Client: What is the target?

Consultant: It is a Ner family transcriptional regulator from Hyphomicrobiales, possibly just one domain of it. The site combines its N-terminal loop, an adjacent helix, and a patch of helix and loop later in the chain.

Client: We start from a nanobody, and the sequences are these.

Target: MARKRWDRFTIKAEVHRRKSTLTKIATDAKLDPSACRSALIRRHFAGEKALAAFLGLEPADLWPDRYETPSSGTQDSACRTGATSQNVHGRPDMGAAA

Starting binder: QVQLQESGGGLVQAGGSLRLSCAASGNTSNIRVMGWYRQAPGKEREFVASISVFGIATYADSVKGRFTISRDNAKNTVYLQMNSLKPEDTAVYYCAVIRLLRPGSGEYEEYWGQGTQVTVSS

The two are predicted to dock like this:
Amino acid sequence: MARKRWDRFTIKAEVHRRKSTLTKIATDAKLDPSACRSALIRRHFAGEKALAAFLGLEPADLWPDRYETPSSGTQDSACRTGATSQNVHGRPDMGAAA
Amino acid sequence: QVQLQESGGGLVQAGGSLRLSCAASGNTSNIRVMGWYRQAPGKEREFVASISVFGIATYADSVKGRFTISRDNAKNTVYLQMNSLKPEDTAVYYCAVIRLLRPGSGEYEEYWGQGTQVTVSS
Repeated sequence: MARKRWDRFTIKAEVHRRKSTLTKIATDAKLDPSACRSALIRRHFAGEKALAAFLGLEPADLWPDRYETPSSGTQDSACRTGATSQNVHGRPDMGAAA
Repeated sequence: QVQLQESGGGLVQAGGSLRLSCAASGNTSNIRVMGWYRQAPGKEREFVASISVFGIATYADSVKGRFTISRDNAKNTVYLQMNSLKPEDTAVYYCAVIRLLRPGSGEYEEYWGQGTQVTVSS
């Protein structure tokens, strides 16, 4: 009924309502245990994808101010280890293209 | 507004199977997530399963391997196939829907059905 907004509090509340934790979601996705918590604070592509998938949403639905984040936006044909770029400060060209 | 109509509940013996349905009507645009929760007397409502518009399902650990969620996007209907039922599955089962006001806006609405009773006897 009431309109709500996704933010770190409503996301955490929904994870808890589904009887899970940010740590469990991250480890089930074979990520560092802190990956989903990091996603709540700053950009973290792998954590964002894992958390959104758990909730049944897209990353852009949860974090609209961070950009559109289609599933192919950070892990296309390149053999990059998921969104993990060993680049120092990320891959700005990938953020816009997809 | 979205209206949710659950059906398929009832009495079933332990080890049996039951299939719940929940049809959404009204303003069904941008329904992203459909799912099921349950509440036994004296307990908090707990998550059972959810499924995204793309068919990605998530299950509570207590029902994994026994329950299967599916959806028909053309009918805005979600189903819960419950196999190997146990007395512990006895609860009122609620359909829930998350609808986005606009994709990418960060705003959403949550809708609940009135619930359907599932009773598993020995």

How do they meet?

Consultant: With each chain numbered sequentially, the binder's CDR3 runs along target Arg3 to Trp6, pairing backbone with backbone. Its framework meets target Glu14, Arg17 and Arg18, while CDR1 and CDR2 face the patch from target Phe54 to Asp61. All structures and binding effects here are computed from predictions, not measured. Each step mutates the reference, meaning the best design so far.

Client: What happens with Val33Tyr and Tyr108His?

Consultant: The pair is predicted to be severely damaging, and no reliable pose emerges. Binder Val33 had rested against target Gly56 and Leu57, while Tyr108 lay along target Lys4, Arg5 and Trp6. Crowding at 33 or lost packing at 108 could be responsible.

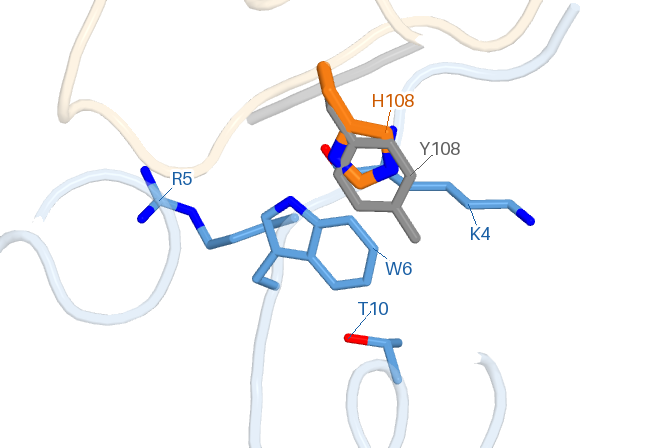
Tyr108His is shown by target Lys4, Arg5, Trp6 and Thr10, with the old side chain gray, the new one orange and the target blue. These views use one predicted model apiece and draw its polar contacts as dashes; a bond that most other predictions lack is treated as absent in the text.

Client: And Glu110Tyr?

Consultant: It is predicted to be advantageous and becomes the reference. The glutamate formed salt bridges with target Lys4 and Arg17 but sat near the like-charged Glu14. Tyrosine hydrogen-bonds to Glu14 and packs against it and Arg17, so relieved repulsion and added packing probably outweigh the lost bridges. Elsewhere, binder Gly104 gains a backbone hydrogen bond to target Asp61, while binder Tyr37 and Thr58 lose theirs to target Arg17 and Phe54.

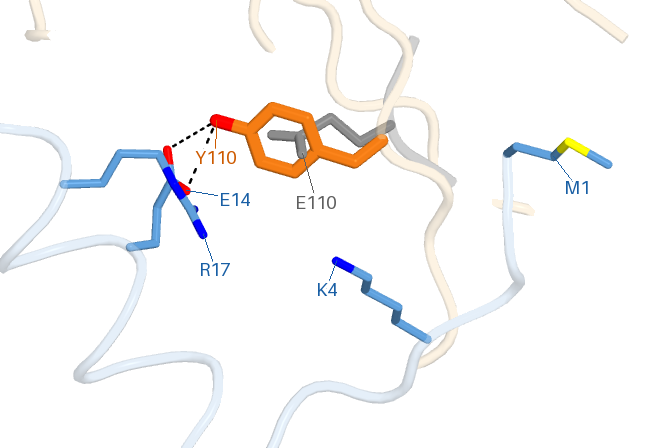
Glu110Tyr is shown with target Met1, Lys4, Glu14 and Arg17.

Client: What about Tyr108Phe?

Consultant: This is predicted to be tolerated, with no real change, so the reference stands. Phenylalanine keeps the backbone hydrogen bond to target Lys4 and the packing along Lys4 to Trp6, and also touches Thr10. The hydroxyl appears dispensable.

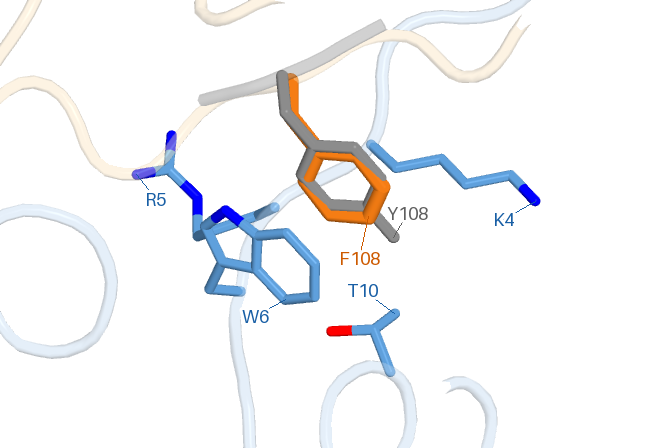
Tyr108Phe appears beside target Lys4, Arg5, Trp6 and Thr10.

Client: How do Phe54Lys and Thr58Ile fare in CDR2?

Consultant: Together they are predicted to be neutral and are not kept. Binder position 54 trades packing on target Glu58 for a salt bridge, and Ile58 settles against target Phe54, which threonine only grazed. Plausible new contacts need not bring a net gain.

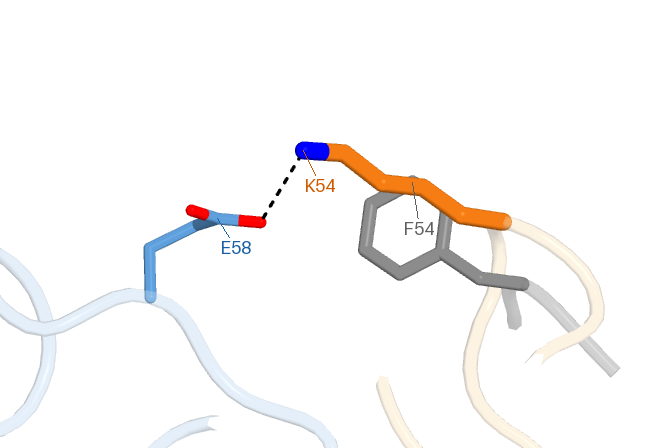
Phe54Lys is drawn with target Glu58.

Client: What of Val33Gln with Leu101Tyr?

Consultant: That step is predicted to be damaging. Binder Gln33 gives up valine's packing on target Gly56 and hydrogen-bonds to Arg18 and the Leu55 backbone. Tyr101 lies against target Arg3 as leucine did, and the binder's Gly104 bond to Asp61 disappears. The polar contacts may poorly replace a snug fit, though neither mutation is isolated.

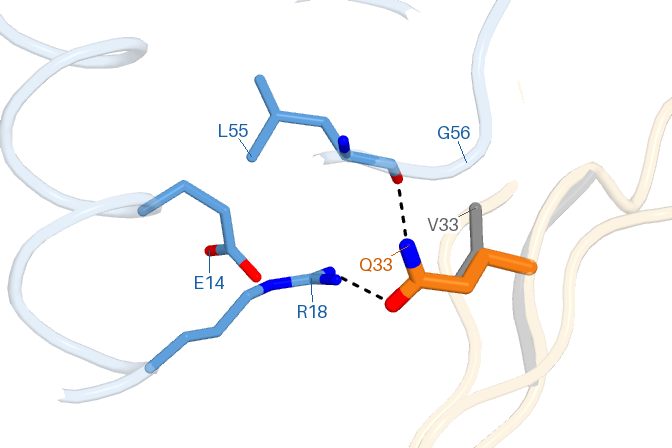
Val33Gln is shown near target Glu14, Arg18, Leu55 and Gly56, with the old binder laid onto the new pose.

Client: And Ser50Glu?

Consultant: The prediction is that it is severely damaging. Serine only brushed target Arg18 in the reference, whereas glutamate packs against it and forms a salt bridge. Those contacts do not explain the loss; perhaps confining a larger, charged group here costs more than the bridge returns.

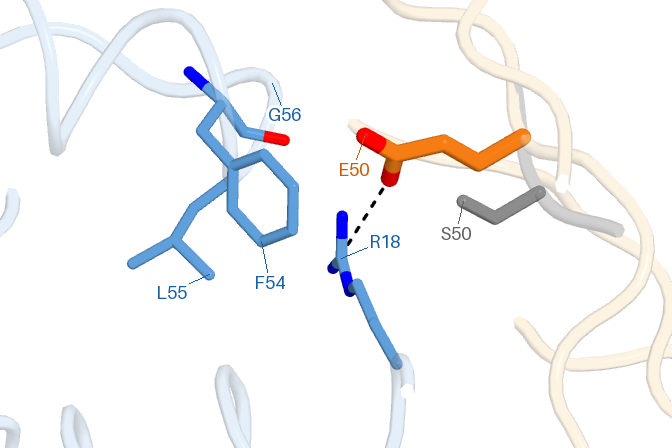
Ser50Glu is shown with target Arg18, Phe54, Leu55 and Gly56.

Client: What do Pro103Tyr and Ser105Arg do in CDR3?

Consultant: They are predicted to be damaging. Proline lightly touched target Asp61, and tyrosine finds no lasting partner. Serine skimmed target Arg5 and Pro64, while Arg105 makes a backbone hydrogen bond to Arg5. The binder's Gly104 bond to Asp61 is lost, suggesting a disturbed turn.

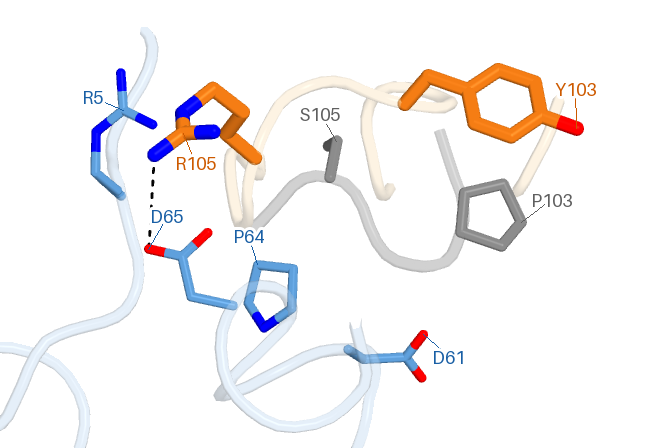
Ser105Arg and Pro103Tyr appear with target Arg5, Asp61, Pro64 and Asp65.

Client: Suppose we combine Val33Tyr, Ser50Asn, Glu107Ala and Tyr108Trp?

Consultant: The set is predicted to be very damaging, leaving no trustworthy pose. It enlarges the binder residues facing target Gly56, Arg18 and the Lys4 to Trp6 stretch, and removes the acid paired with target Arg5. Val33Tyr recurs from the first step, which makes it suspect without proving it responsible.

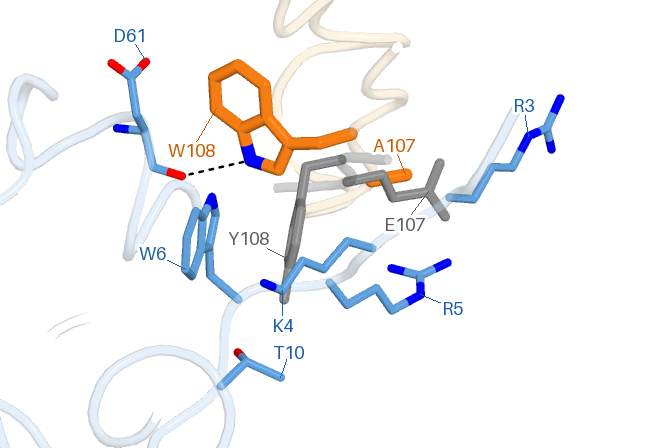
Tyr108Trp and Glu107Ala are drawn with target Arg3 to Trp6, Thr10 and Asp61.

Client: How about Ser50Tyr, Phe54Tyr, Gly106Met and Tyr111Arg?

Consultant: These are predicted to be damaging overall. Binder Tyr50 packs on target Arg18, Tyr54 adds a hydrogen bond to Glu58, and Met106 reaches Arg5 and Pro64 while keeping its backbone bond to Trp6. However, Arg111 largely leaves target Met1, Tyr110 stops packing on Glu14, and Gly104 releases Asp61. The additions may unsettle the existing CDR3 fit.

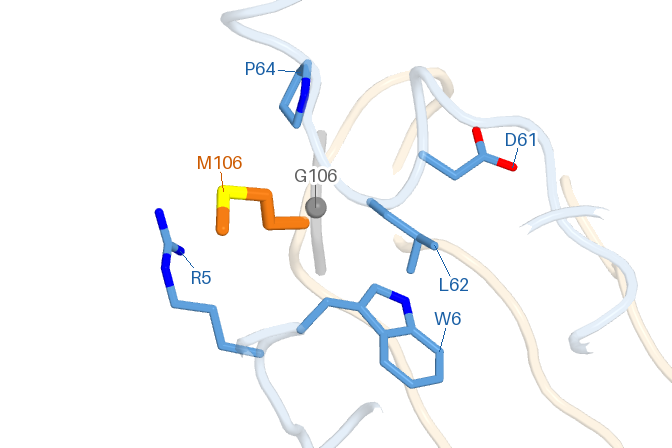
Gly106Met is shown among target Arg5, Trp6, Asp61, Leu62 and Pro64.

Client: And Arg32Phe, Val33Ala, Leu100Phe and Pro103Val?

Consultant: A severely damaging effect is predicted, with no dependable pose. All four binder positions faced the target's Gly56 to Asp61 patch. Arg32 lay against Leu57 and paired with Asp61, which Leu100 and, faintly, Pro103 also touched, while Val33 met Gly56. Reshaping so much at once may spoil the fit.

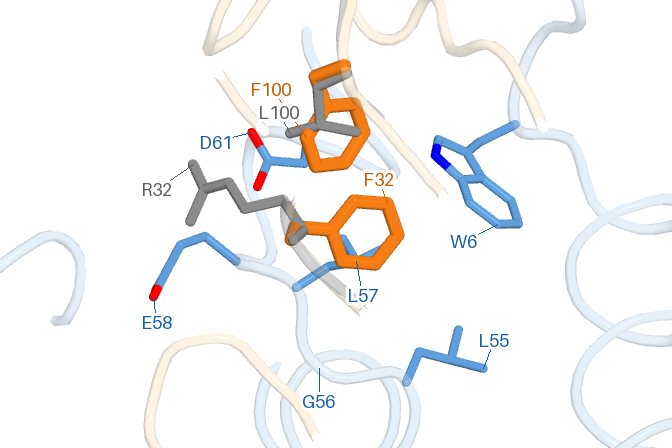
Arg32Phe and Leu100Phe are shown by target Trp6, Leu55 to Glu58 and Asp61, with the variant laid onto the earlier pose.

Client: What about Arg102Ser with Glu107Tyr?

Consultant: This pair is predicted to be advantageous, and both join the reference. Binder Tyr107 exchanges a salt bridge with target Arg5 for packing on Arg3 and Arg5, and Tyr108 now touches Thr10. Aromatic rings lie well against arginine's flat head and long stem. Position 102 makes no stable contact either way, though removing its positive charge could help near this basic loop.

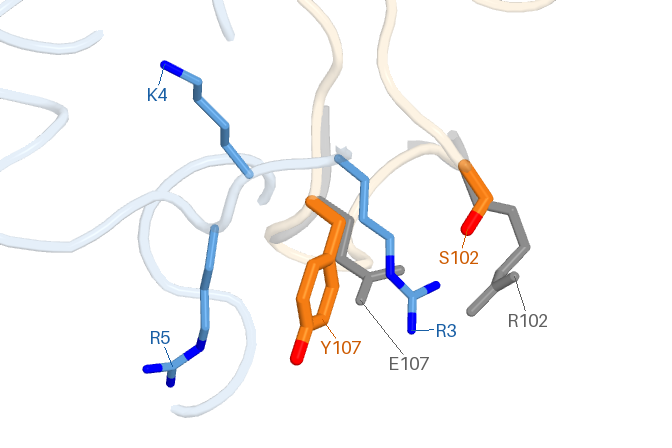
Glu107Tyr and Arg102Ser appear with target Arg3, Lys4 and Arg5.

Client: How does Ser52Ile fare?

Consultant: It is predicted to be damaging. Isoleucine still meets target Gly56, but binder Val33 loses its contact there and Ser50 loses a hydrogen bond to target Arg18. The branched side chain probably holds its neighbours away.

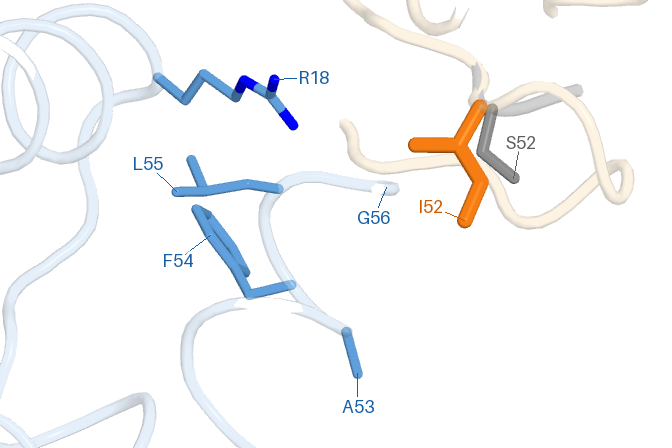
Ser52Ile is drawn near target Arg18 and Ala53 to Gly56, with the old binder laid onto the new pose.

Client: And Val53Ile, Ile56Thr, Leu101Gln and Glu109Tyr?

Consultant: The combination is predicted to be advantageous, so all four are carried forward. Binder Tyr109 covers target Met1, Ala2 and Arg3, where glutamate packed only on Met1. Gln101 hydrogen-bonds to Arg3 in place of leucine's packing, and positions 53 and 56 have no steady target contact before or after. A better hold on the N-terminus may outweigh losing the binder's Arg32 bridge to Asp61 and Ser50 bond to Arg18.

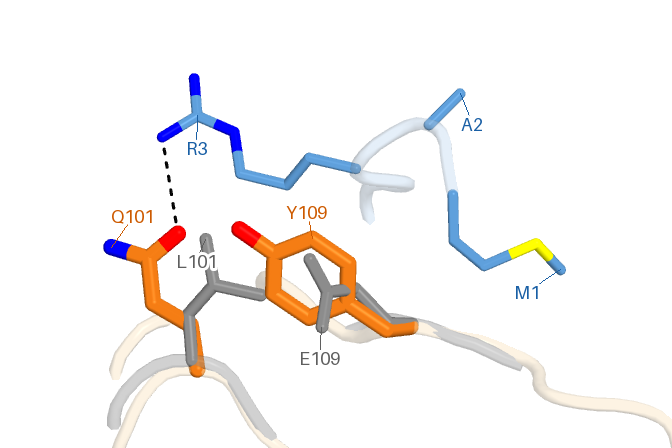
Glu109Tyr and Leu101Gln are shown with target Met1, Ala2 and Arg3.

Client: What follows from Val33Leu and Tyr111Arg?

Consultant: They are predicted to be strongly damaging, and the pose shifts. Binder Leu33 meets target Arg18 instead of Gly56, and Arg111 scarcely reaches Met1, where tyrosine packed. Binder Tyr109 also leaves Met1, and Tyr110 loses its bond to Glu14. Either mutation could start that slippage.

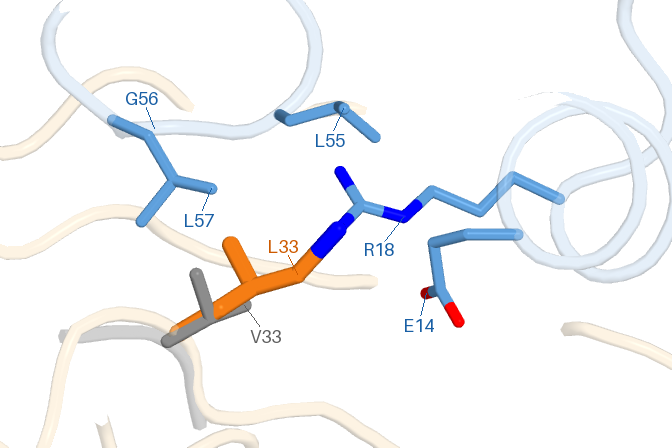
Val33Leu appears with target Glu14, Arg18, Leu55, Gly56 and Leu57.

Client: And Ser50Gly with Leu100Tyr?

Consultant: These two are predicted to be very damaging. Binder Gly50 loses serine's light touch on target Arg18, while Tyr100 keeps the packing on Asp61 and bonds to its backbone. Nearby contacts reshuffle: binder Arg32 leaves Leu57 to pair with Asp61, Val33 moves from Gly56 to Leu57, Tyr37 bonds to Glu14, and Gly104 releases Asp61. The larger ring may displace its neighbours, or glycine may loosen the binder.

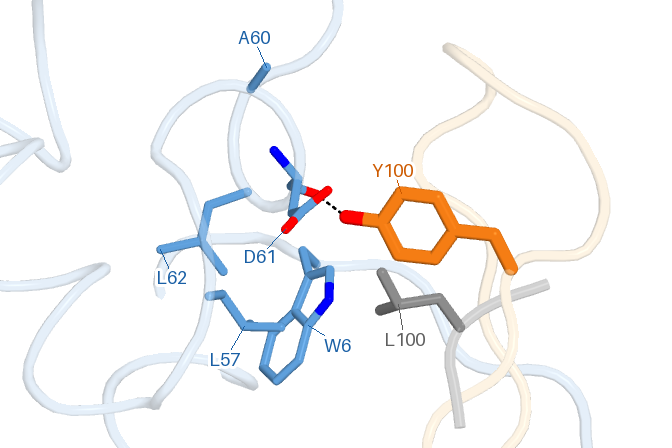
Leu100Tyr is drawn with target Trp6, Leu57, Ala60, Asp61 and Leu62.

Client: What does Tyr109Leu do?

Consultant: It is predicted to be damaging. Leucine keeps target Met1 and Arg3 but misses Ala2. Binder Arg32, Phe54 and Gln101 gain contacts with target Asp61, Glu58 and Arg3 respectively, apparently without making up for the ring's broad surface.

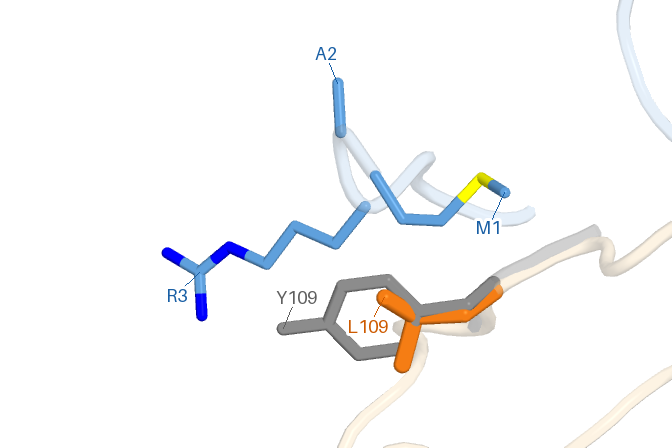
Tyr109Leu is shown beside target Met1, Ala2 and Arg3.

Client: And Tyr109Ala?

Consultant: Here the predicted effect is severely damaging. Alanine keeps none of tyrosine's hold on target Met1 to Arg3, and binder Tyr111 loses Met1 too, despite gains at binder Arg32, Ser50 and Gln101. The order of tyrosine, then leucine, then alanine suggests that covering the N-terminus matters.

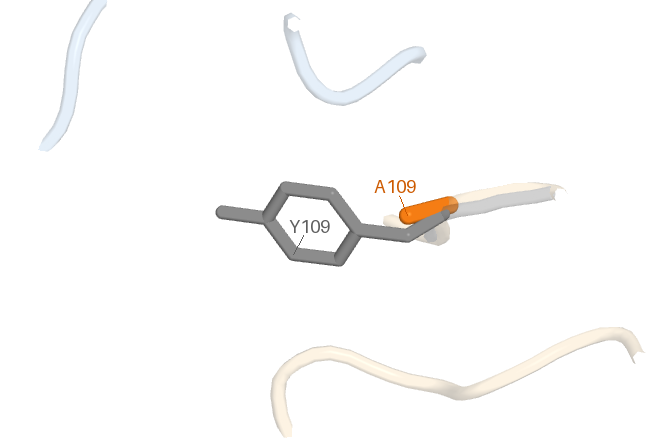
Tyr109Ala is shown with the old binder laid onto the new pose and no target residue close enough to draw.

Client: What about Tyr107Asn?

Consultant: That mutation is predicted to be damaging. Asparagine still touches target Arg3 but not Arg5, and binder Gln101 loses its hydrogen bond to Arg3. This supports the idea that the ring helps by spanning both arginines.

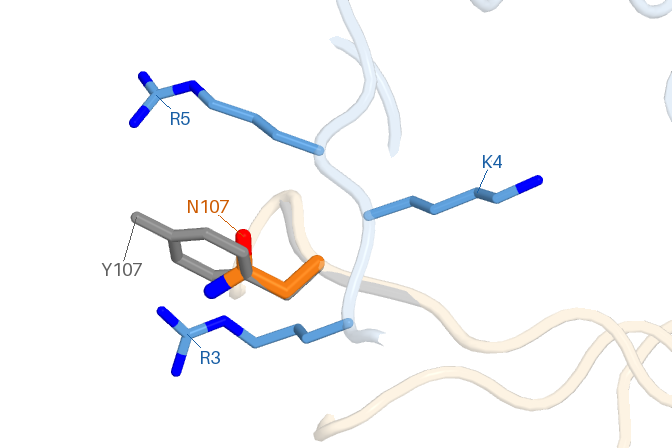
Tyr107Asn appears with target Arg3, Lys4 and Arg5.

Client: And Ile98Arg, Gly104Ala, Tyr107Trp and Tyr108Asp?

Consultant: Together they are predicted to be severely damaging, with no credible pose. Binder Ile98 packed on target Trp6 and Glu14, and Tyr108 on Lys4 to Trp6 and Thr10, so charged replacements may suit these close-packed spots poorly. The mutations also alter the turn at Asp61 and the ring over Arg3 and Arg5, so no single cause stands out.

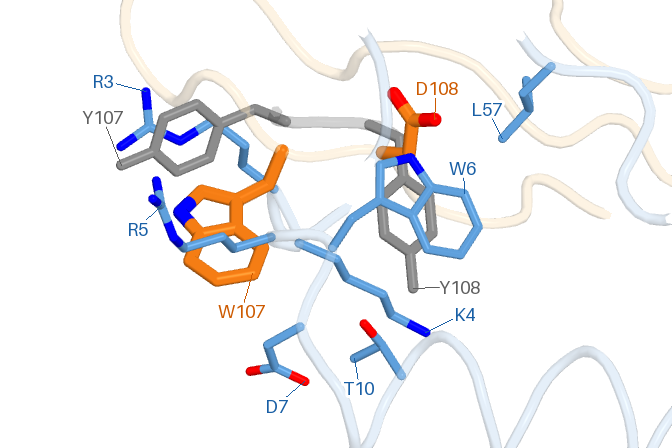
Tyr107Trp and Tyr108Asp are shown by target Arg3 to Asp7, Thr10 and Leu57, with the variant laid onto the earlier pose.

Client: Which design comes out best?

Consultant: It is the reference carrying Val53Ile, Ile56Thr, Leu101Gln, Arg102Ser, Glu107Tyr, Glu109Tyr and Glu110Tyr. It is predicted to be far better than the start, with a confidently modelled interface.

Final binder: QVQLQESGGGLVQAGGSLRLSCAASGNTSNIRVMGWYRQAPGKEREFVASISIFGTATYADSVKGRFTISRDNAKNTVYLQMNSLKPEDTAVYYCAVIRLQSPGSGYYYYYWGQGTQVTVSS

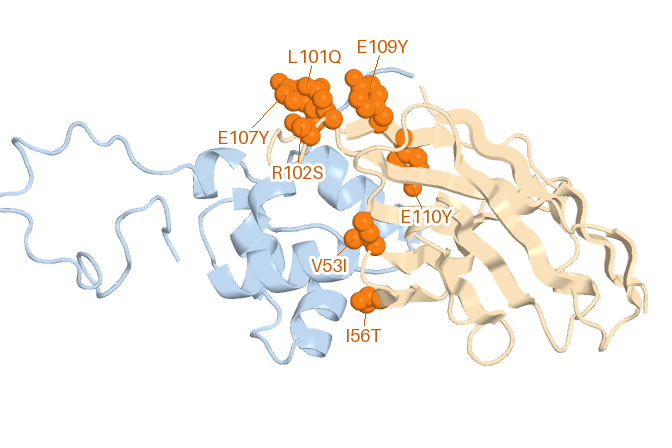
The final complex has the target pale blue, the binder pale orange and the side chains that differ from the start as orange spheres.

Client: So what does this target want from a binder?

Consultant: The predictions favor an aromatic CDR3 along the target's N-terminal loop, with backbone bonds from binder Gly106 and Tyr108 to target Trp6 and Lys4. They favor tyrosine at 107 across Arg3 and Arg5, at 109 over Met1 to Arg3, and at 110 against Glu14 and Arg17. Position 108 accepts tyrosine or phenylalanine. Binder Tyr111 on Met1, Ile98 on Trp6, and Leu100 and Gly104 at Asp61 are worth retaining, though none is tested alone.

Facing target Arg18 and Gly56, the predictions favor compact residues: binder Val33, Ser50 and Ser52. Avoid bulk there, smaller side chains at 107 and 109, and acids chosen merely because the target is basic, since a salt bridge alone is no guarantee of better predicted binding.